Biochemist: The target is a DUF4145 domain-containing protein from Eubacteriales: MTHYLDRIWLYSEFYGEHLRISVQLHEDGNSYAAFLLLFNILELLCKSLKESDDGNVVSDIKWMLDNALITPEEEAFLNGQDGIRKIRNIMTHRNLYEYCFEDDGIVYSFANSETWDIAYANYAPHIIEIMYNAIVNKG

The starting nanobody, numbered sequentially along its chain, is: EVQLVESGGGLVQAGESLRLSCAASGSSRRPAVMGWYRQPPGKQREGVAAIGVNDNAAYAESVKGRFAISKANAKNTVYLQMNSLRPEDTAVYYCKVVILLETYWGQGTQVTVSS

Predicted complex (target, then binder):
């Protein structure tokens, strides 16, 4: 993990510093806030790599795939309807009390704080790795 | 180097109890997430219980009311209290911890429940 965060910091001190803050928020039990910050940094990174403010995060992630910055599997992870995209939509537009996710047979309500601890731990490592890969591939 | 050691497994009769322990060593950082998973004979691994930073816990439906997850932060140790054991609880039980967004797994401990 430190290797990915250090490389992102070399690309942008602002993005690298705020990703470290996101991880610290998670470790302190503020994982909902950690996830909000993580997604915001992902969106900003996409704009920086694309060098354009046009489009939304879904189209920007597709742009990264089309330009070989990420793989088809990485794009599906970020944009898939039953994963990270769903979590982003729930956080911004939905009633948390109506939504759950299942992981290995355990059902987690998004209204519960432990859900965000589990979700961040499950998803954030790969999100940060994809950000690292996109930066490296941009050259 | 982070190492996980599970203990407390064994052979018991249906209706009896066991307590599993998992101690994490080799890191000065506290785990943010800890959990228990199990792999029954001939089946895929499944989640049993997870505990977050603030001691809030989630459980698989099949174990709610019978099992309790807890932790001792000063010892970097997670526990699983298993009550009213059934033959279908027979599995290898694994602990999982997440430290600095790295996932670590224990080697597993066998729990066998005879009827």
């Amino acid at each position: 993990m430190t290797h990915y965060l250090d490389r992102i910091w070399l690309y942008s001190e602002f993005y690298g510093e705020h990703l470290r803050i996101s991880v610290q928020l998670h470790e302190d039990g503020n994982s909902y806030a950690a996830f909000l910050l993580l997604f915001n940094i992902l969106e900003l990174l996409c704009k920086s790599l694309k060098e354009s403010d046009d489009g939304n995060v879904v189209s920007d992630i597709k742009w990264m795939l089309d330009n070989a910055l990420i793989t088809p599997e990485e794009e599906a992870f970020l944009n898939g309807q039953d994963g990270i995209r769903k979590i982003r939509n729930i956080m911004t537009h939905r009633n948390l009390y109506e939504y759950c996710f299942e992981d290995d047979g355990i059902v987690y309500s998004f209204a519960n704080s432990e859900t965000w601890d589990i979700a961040y731990a499950n998803y954030a490592p790969h999100i940060i790795e994809i950000m690292y890969n996109a930066i490296v591939n941009k050259g | 180097e982070v190492q996980l050691v599970e203990s407390g497994g064994g052979l018991v009769q249906a209706g009896e109890s066991l307590r599993l322990s998992c101690a994490a060593s080799g890191s000065s950082r506290r785990p943010a997430v800890m959990g228990w998973y199990r792999q029954p004979p001939g089946k895929q691994r499944e989640g049993v219980a997870a505990i977050g930073v603030n001691d809030n816990a989630a459980y698989a439906e099949s174990v709610k009311g019978r099992f309790a997850i807890s932790k001792a932060n000063a010892k970097n140790t997670v526990y699983l209290q298993m009550n009213s054991l059934r033959p279908e609880d027979t599995a290898v039980y694994y602990c999982k911890v997440v430290i600095l967004l790295e996932t670590y797994w224990g080697q597993g401990t066998q729990v066998t429940v005879s009827s």

Structural biologist: All structures and binding effects here are computed estimates, untested by experiment.

Biochemist: The first variant changes the binder's Ala50 to Leu and Asn56 to Trp in CDR2, and Leu101 to Phe in CDR3. On the target, Ala50 contacts Ile118, Asn56 hydrogen-bonds to Ser113 and touches Glu114, and Leu101 lies against Met1, Val23 and Tyr120. What is the expected effect?

Structural biologist: It is expected to diminish binding greatly. No reliable pose emerges. All three side chains grow, so crowding is plausible, but none can be singled out.

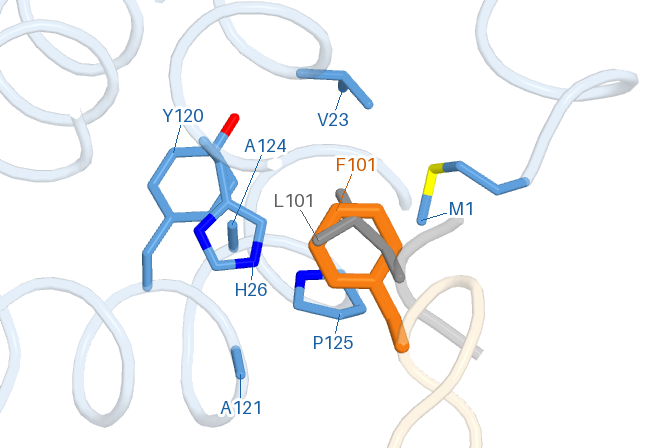
Leu101 to Phe near the target's Met1, Val23 and Tyr120, with the old side chain gray, the new one orange and target residues blue. The close-ups each come from a single predicted structure, whose polar contacts are dashed; the text follows the consensus of the predictions, so the two can differ.

Biochemist: Should Ala57 to Tyr, Leu100 to Val and Glu102 to Met go into affinity maturation? Ala57 grazes the target's Glu114, Leu100 brushes Met1, Thr2, Val23 and Glu27, and Glu102 hydrogen-bonds to the Met1 backbone.

Structural biologist: No; together they are predicted to undermine binding severely. The binder's placement becomes uncertain. Methionine cannot replace glutamate's hydrogen bond, which may contribute.

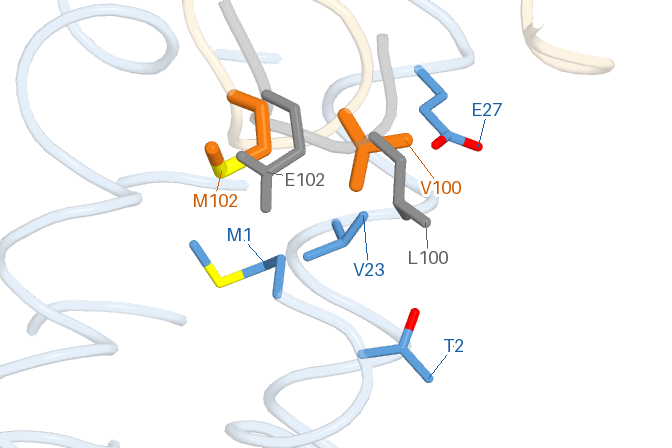
Leu100 to Val and Glu102 to Met beside the target's Met1, Thr2, Val23 and Glu27.

Biochemist: Identify the impact of Tyr59 to Phe, Leu100 to Ile and Leu101 to Trp. Tyr59, in CDR2, only skims the target's Ile106, while the leucines sit by Met1 and Val23.

Structural biologist: Predicted binding strength decreases sharply, again without a dependable pose. Tryptophan may be too bulky for that hydrophobic patch, though the other changes could matter.

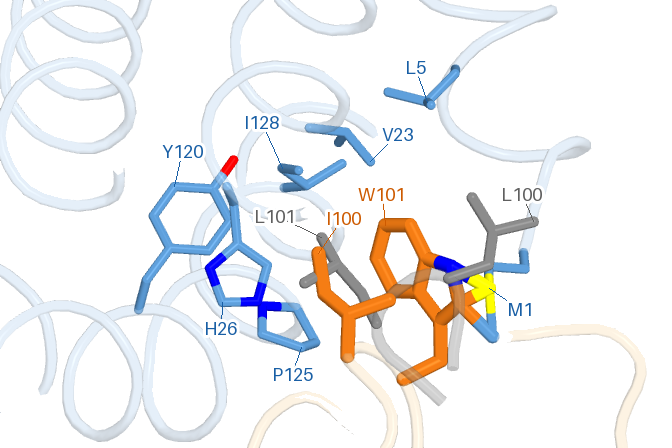
Leu101 to Trp and Leu100 to Ile near the target's Met1, Val23 and Tyr120.

Biochemist: Asn54, in CDR2, lightly touches the target's Gly29 and Asp117. Would Asn54 to Ile give a stronger or weaker binder?

Structural biologist: Weaker, by prediction. Isoleucine merely grazes Ser113, and such faint contacts don't explain the decline.

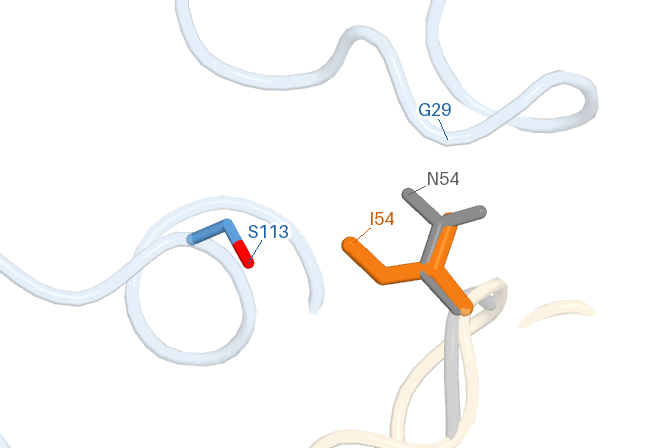
Asn54 to Ile near the target's Gly29 and Ser113.

Biochemist: What do you expect from Arg29 to Leu, Leu100 to Ser and Leu101 to Ile? Arg29, in CDR1, forms a salt bridge with the target's Glu27, which Leu100 also brushes; Leu101 rests on the hydrophobic patch.

Structural biologist: They are expected to diminish binding. Ser100 hydrogen-bonds to Glu27 and Ile101 meets Val23, Tyr120 and Pro125, but Leu29 has no stable partner and the binder's Ala32 leaves His26. The new contacts may not repay the lost charge pair.

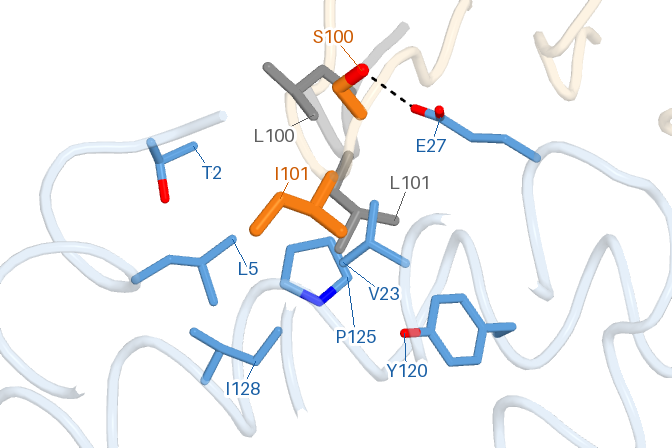
Leu101 to Ile and Leu100 to Ser near the target's Val23, Glu27, Tyr120 and Pro125.

Biochemist: Should Ala32 to Arg and Gly52 to Ala go forward? Ala32, in CDR1, sits against the target's His26, and Gly52, in CDR2, just reaches Glu114 and Asp117.

Structural biologist: No; they seem to undermine predicted binding badly, leaving no trustworthy pose. Either small residue may occupy a spot with little spare room.

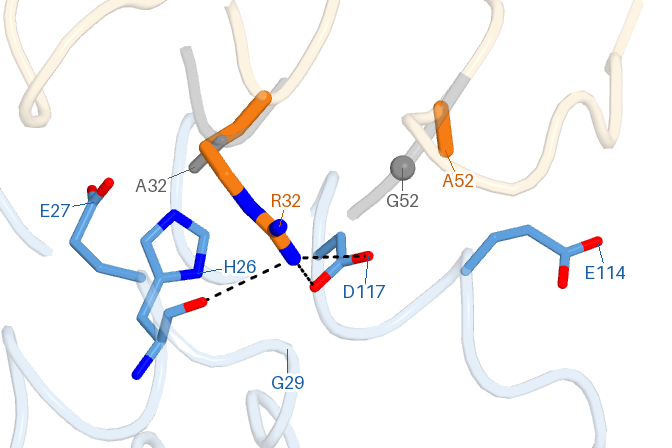
Ala32 to Arg and Gly52 to Ala near the target's His26, Glu114 and Asp117.

Biochemist: What is the impact of Arg29 to Met, Leu101 to Arg and Glu102 to Ile? The old residues hold the target's Glu27, hydrophobic patch and Met1 backbone, respectively.

Structural biologist: Computed binding strength falls steeply, and the pose is unresolved. Removing the salt bridge, losing the hydrogen bond and putting charge against a greasy surface could each be costly.

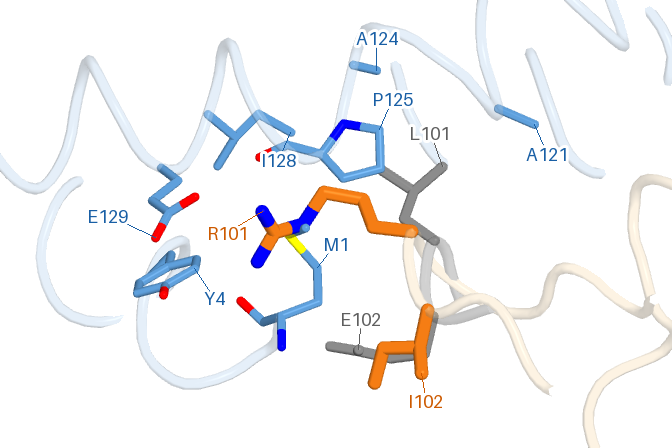
Leu101 to Arg and Glu102 to Ile, laid onto the earlier design's pose, near the target's Met1, Pro125 and Glu129.

Biochemist: Ala58, in CDR2, contacts the target's Tyr108. Stronger or weaker with Ala58 to Phe?

Structural biologist: Weaker, as modeled. The ring reaches Tyr108, Asn112 and Glu114, and the backbones of binder residues 54 and 56 bond to Glu114, but Asn56 loses its bond to Ser113. The loop apparently resettles at some cost here. The starting nanobody remains the best design so far.

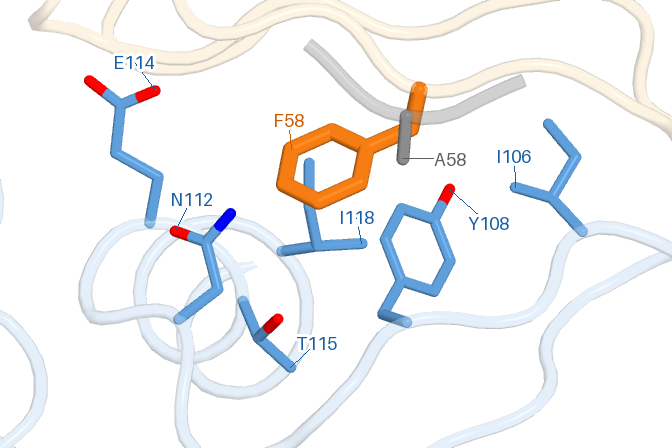
Ala58 to Phe among the target's Tyr108, Asn112 and Glu114.

Biochemist: Val53, in CDR2, rests against the target's Gly29 and Asp117, with its backbone hydrogen-bonded to Asp117. What is the expected effect of Val53 to Ser?

Structural biologist: It is expected to diminish binding greatly. The backbone bond survives, but valine's packing disappears, as does the salt bridge from the binder's Arg29 to Glu27. In this setting valine probably helps seat the loops.

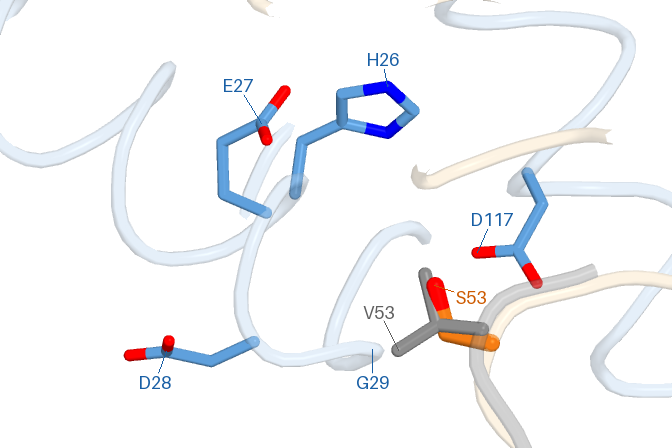
Val53 to Ser near the target's Glu27, Gly29 and Asp117.

Biochemist: Should Ala32 to Ser with Asn54 to Ile go into maturation? Ala32 contacts the target's His26, and Asn54 grazes Gly29 and Asp117.

Structural biologist: Yes; the pair is predicted to boost binding and becomes the best design so far. Ser32 stays against His26 and adds a hydrogen bond to it, Ile54 skims Asp117, and the binder's Leu100 settles onto Met1. Since Ile54 alone fared worse, the small hydroxyl side chain is the likelier source, though Ser32 is never tried alone.

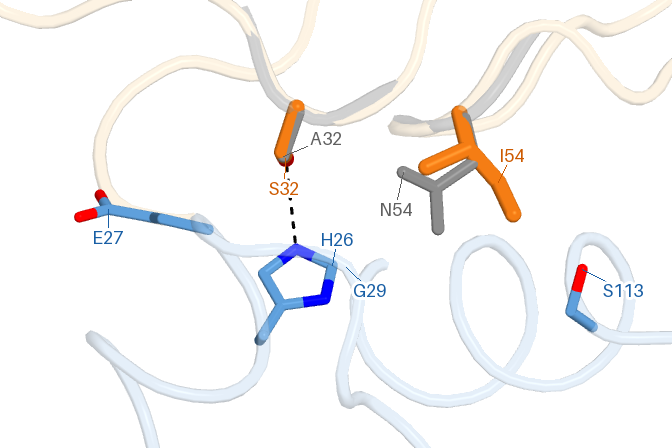
Ala32 to Ser and Asn54 to Ile near the target's His26, Gly29 and Ser113.

Biochemist: On that design, identify the impact of Asp55 to Gly. This CDR2 aspartate has no persistent target contact.

Structural biologist: Predicted binding strength increases, making this the best design so far. Glycine makes no lasting contact either, so contacts don't explain it. It might ease the loop's turn, or help by removing negative charge near an acidic surface.

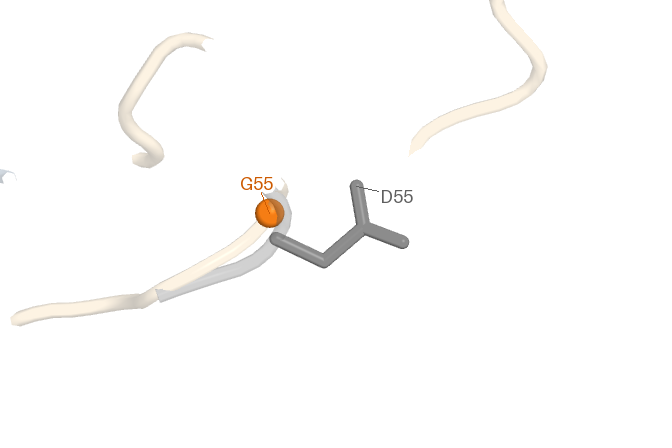
Asp55 to Gly, with no target residue close enough to be drawn.

Biochemist: Stronger or weaker with Arg29 to Tyr and Val53 to Ser? Arg29 pairs with the target's Glu27, and Val53 now lies against Asp28, Gly29 and Asp117.

Structural biologist: Much weaker, in the prediction. Ser53 bonds to Asp117 through both backbone and side chain, but Tyr29 finds no partner and the binder's Leu100 leaves Met1. Losing the salt bridge and valine's packing probably outweighs that gain.

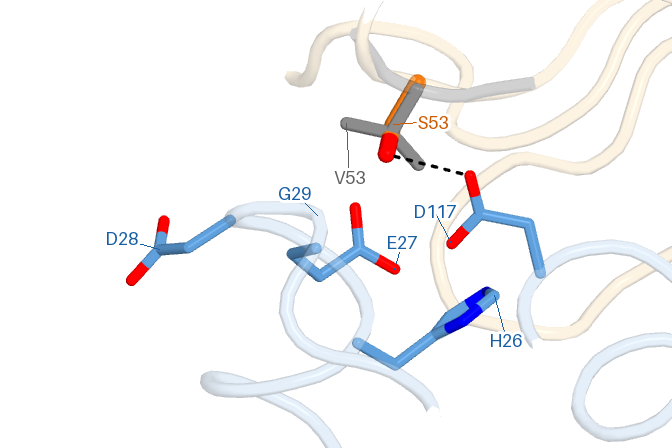
Val53 to Ser beside the target's Asp28, Gly29 and Asp117.

Biochemist: What do you expect from Ser32 to Gly and Tyr59 to Trp? Ser32 hydrogen-bonds to the target's His26, and Tyr59 skims Ile106.

Structural biologist: They are expected to diminish binding greatly. Gly32 loses hold of His26, while Trp59 still only brushes Ile106. That points toward the missing serine, without clearing tryptophan.

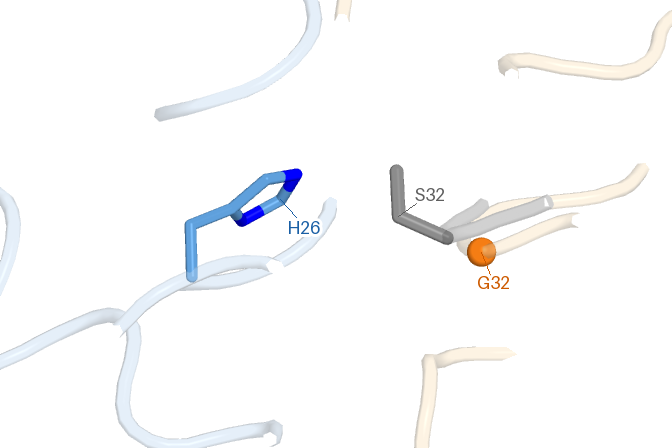
Ser32 to Gly beside the target's His26.

Biochemist: Should Ala58 to Phe go forward now that Ser32, Ile54 and Gly55 are in place? Ala58 still contacts the target's Tyr108.

Structural biologist: Optional; predicted binding seems about unchanged, so it is not kept. The ring again reaches Tyr108, Asn112 and Glu114. The backbones of Val53 and Ile54 gain bonds to Glu114 while Asn56 loses Ser113, apparently an even trade.

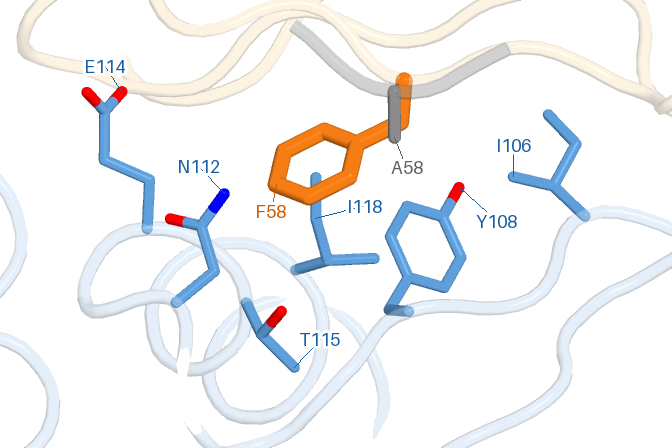
Ala58 to Phe near the target's Tyr108, Asn112 and Glu114.

Biochemist: Identify the impact of Val53 to Ser, Ala57 to Gly and Ala58 to Phe together. On the target, Val53 contacts Asp28, Gly29 and Asp117, Ala57 grazes Glu114, and Ala58 meets Tyr108.

Structural biologist: Predicted binding strength increases, and this becomes the best design so far. Ser53 hydrogen-bonds to Asp117, the backbones of residues 52 to 54 bond to Glu114, and Phe58 spreads across Tyr108, Asn112, Glu114, Thr115 and Ile118. Gly57 has no steady contact, and Asn56 gives up its bond to Ser113. Neither Ser53 nor Phe58 helped earlier, so perhaps glycine's flexibility lets the loop accommodate both. The credit belongs to the combination.

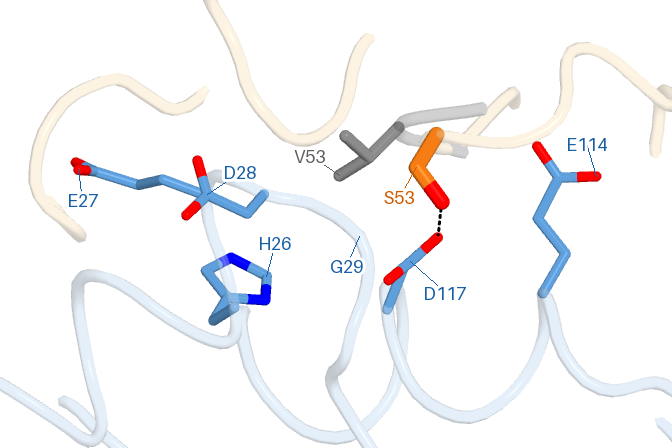
Val53 to Ser near the target's Gly29, Glu114 and Asp117.

Biochemist: Stronger or weaker with Gly52 to His, Ser53 to Arg and Ile54 to Lys? All three old residues bond to the target's Glu114 through their backbones, and Ser53 also holds Asp117.

Structural biologist: Much weaker, as computed. His52 bonds to Asp117 and Arg53 reaches the backbone of His26 and Glu27, but Lys54 makes no lasting contact. Their backbone bonds to Glu114 vanish, and the binder's Val33 loses Asp117 and Ala121. Despite the acidic surroundings, these larger, basic side chains seem to displace the loop.

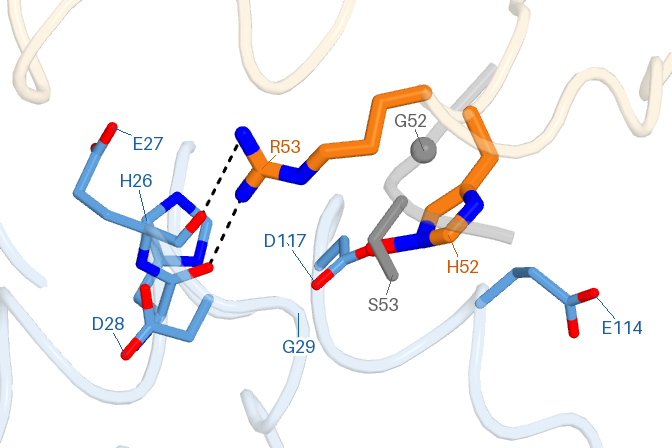
Ser53 to Arg and Gly52 to His near the target's His26, Glu27, Glu114 and Asp117.

Biochemist: Which design is best overall?

Structural biologist: The one carrying Ser32, Ser53, Ile54, Gly55, Gly57 and Phe58. It is predicted to bind far better than the start, with a confidently modeled interface: EVQLVESGGGLVQAGESLRLSCAASGSSRRPSVMGWYRQPPGKQREGVAAIGSIGNGFYAESVKGRFAISKANAKNTVYLQMNSLRPEDTAVYYCKVVILLETYWGQGTQVTVSS

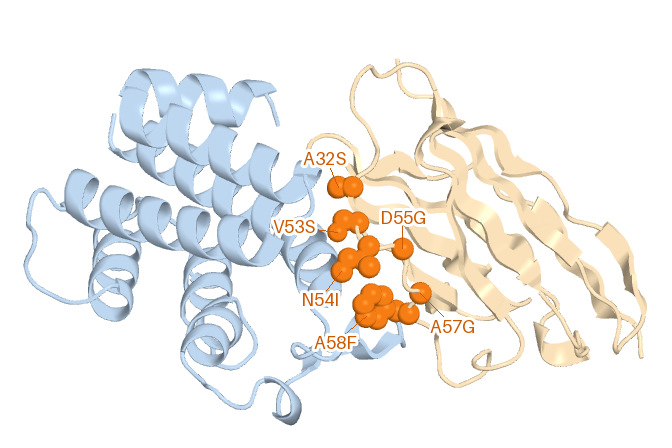
The whole final complex, with the target pale blue, the binder pale orange and side chains that differ from the start as orange spheres.

Biochemist: What does this target want from a binder?

Structural biologist: The predictions favor a positive charge at binder position 29 for the target's Glu27, and a small hydrogen-bonding residue at 32 for His26. They favor a compact, glycine-rich CDR2 whose backbone, from 52 to 56, bonds to Glu114. Ser53 at Asp117 and an aromatic Phe58 over Tyr108 and Ile118 pay off only when combined with each other and Gly57.

In CDR3, the favored design keeps aliphatic Leu100 and Leu101 on the patch formed by Met1, Val23 and Tyr120, with Glu102 bonding to the Met1 backbone. The binder's Val33 and Val98 cover Ala121, and framework Tyr37 and Gly47 hold Asp104, though no variant probes those four.

The predictions argue against giving up the salt bridge, replacing Leu101 with aromatic or charged residues, and loading 52 to 54 with large basic side chains, although those warnings come from combined changes. Extra contacts alone are a poor guide, because the value of a CDR2 change depends on the residues around it.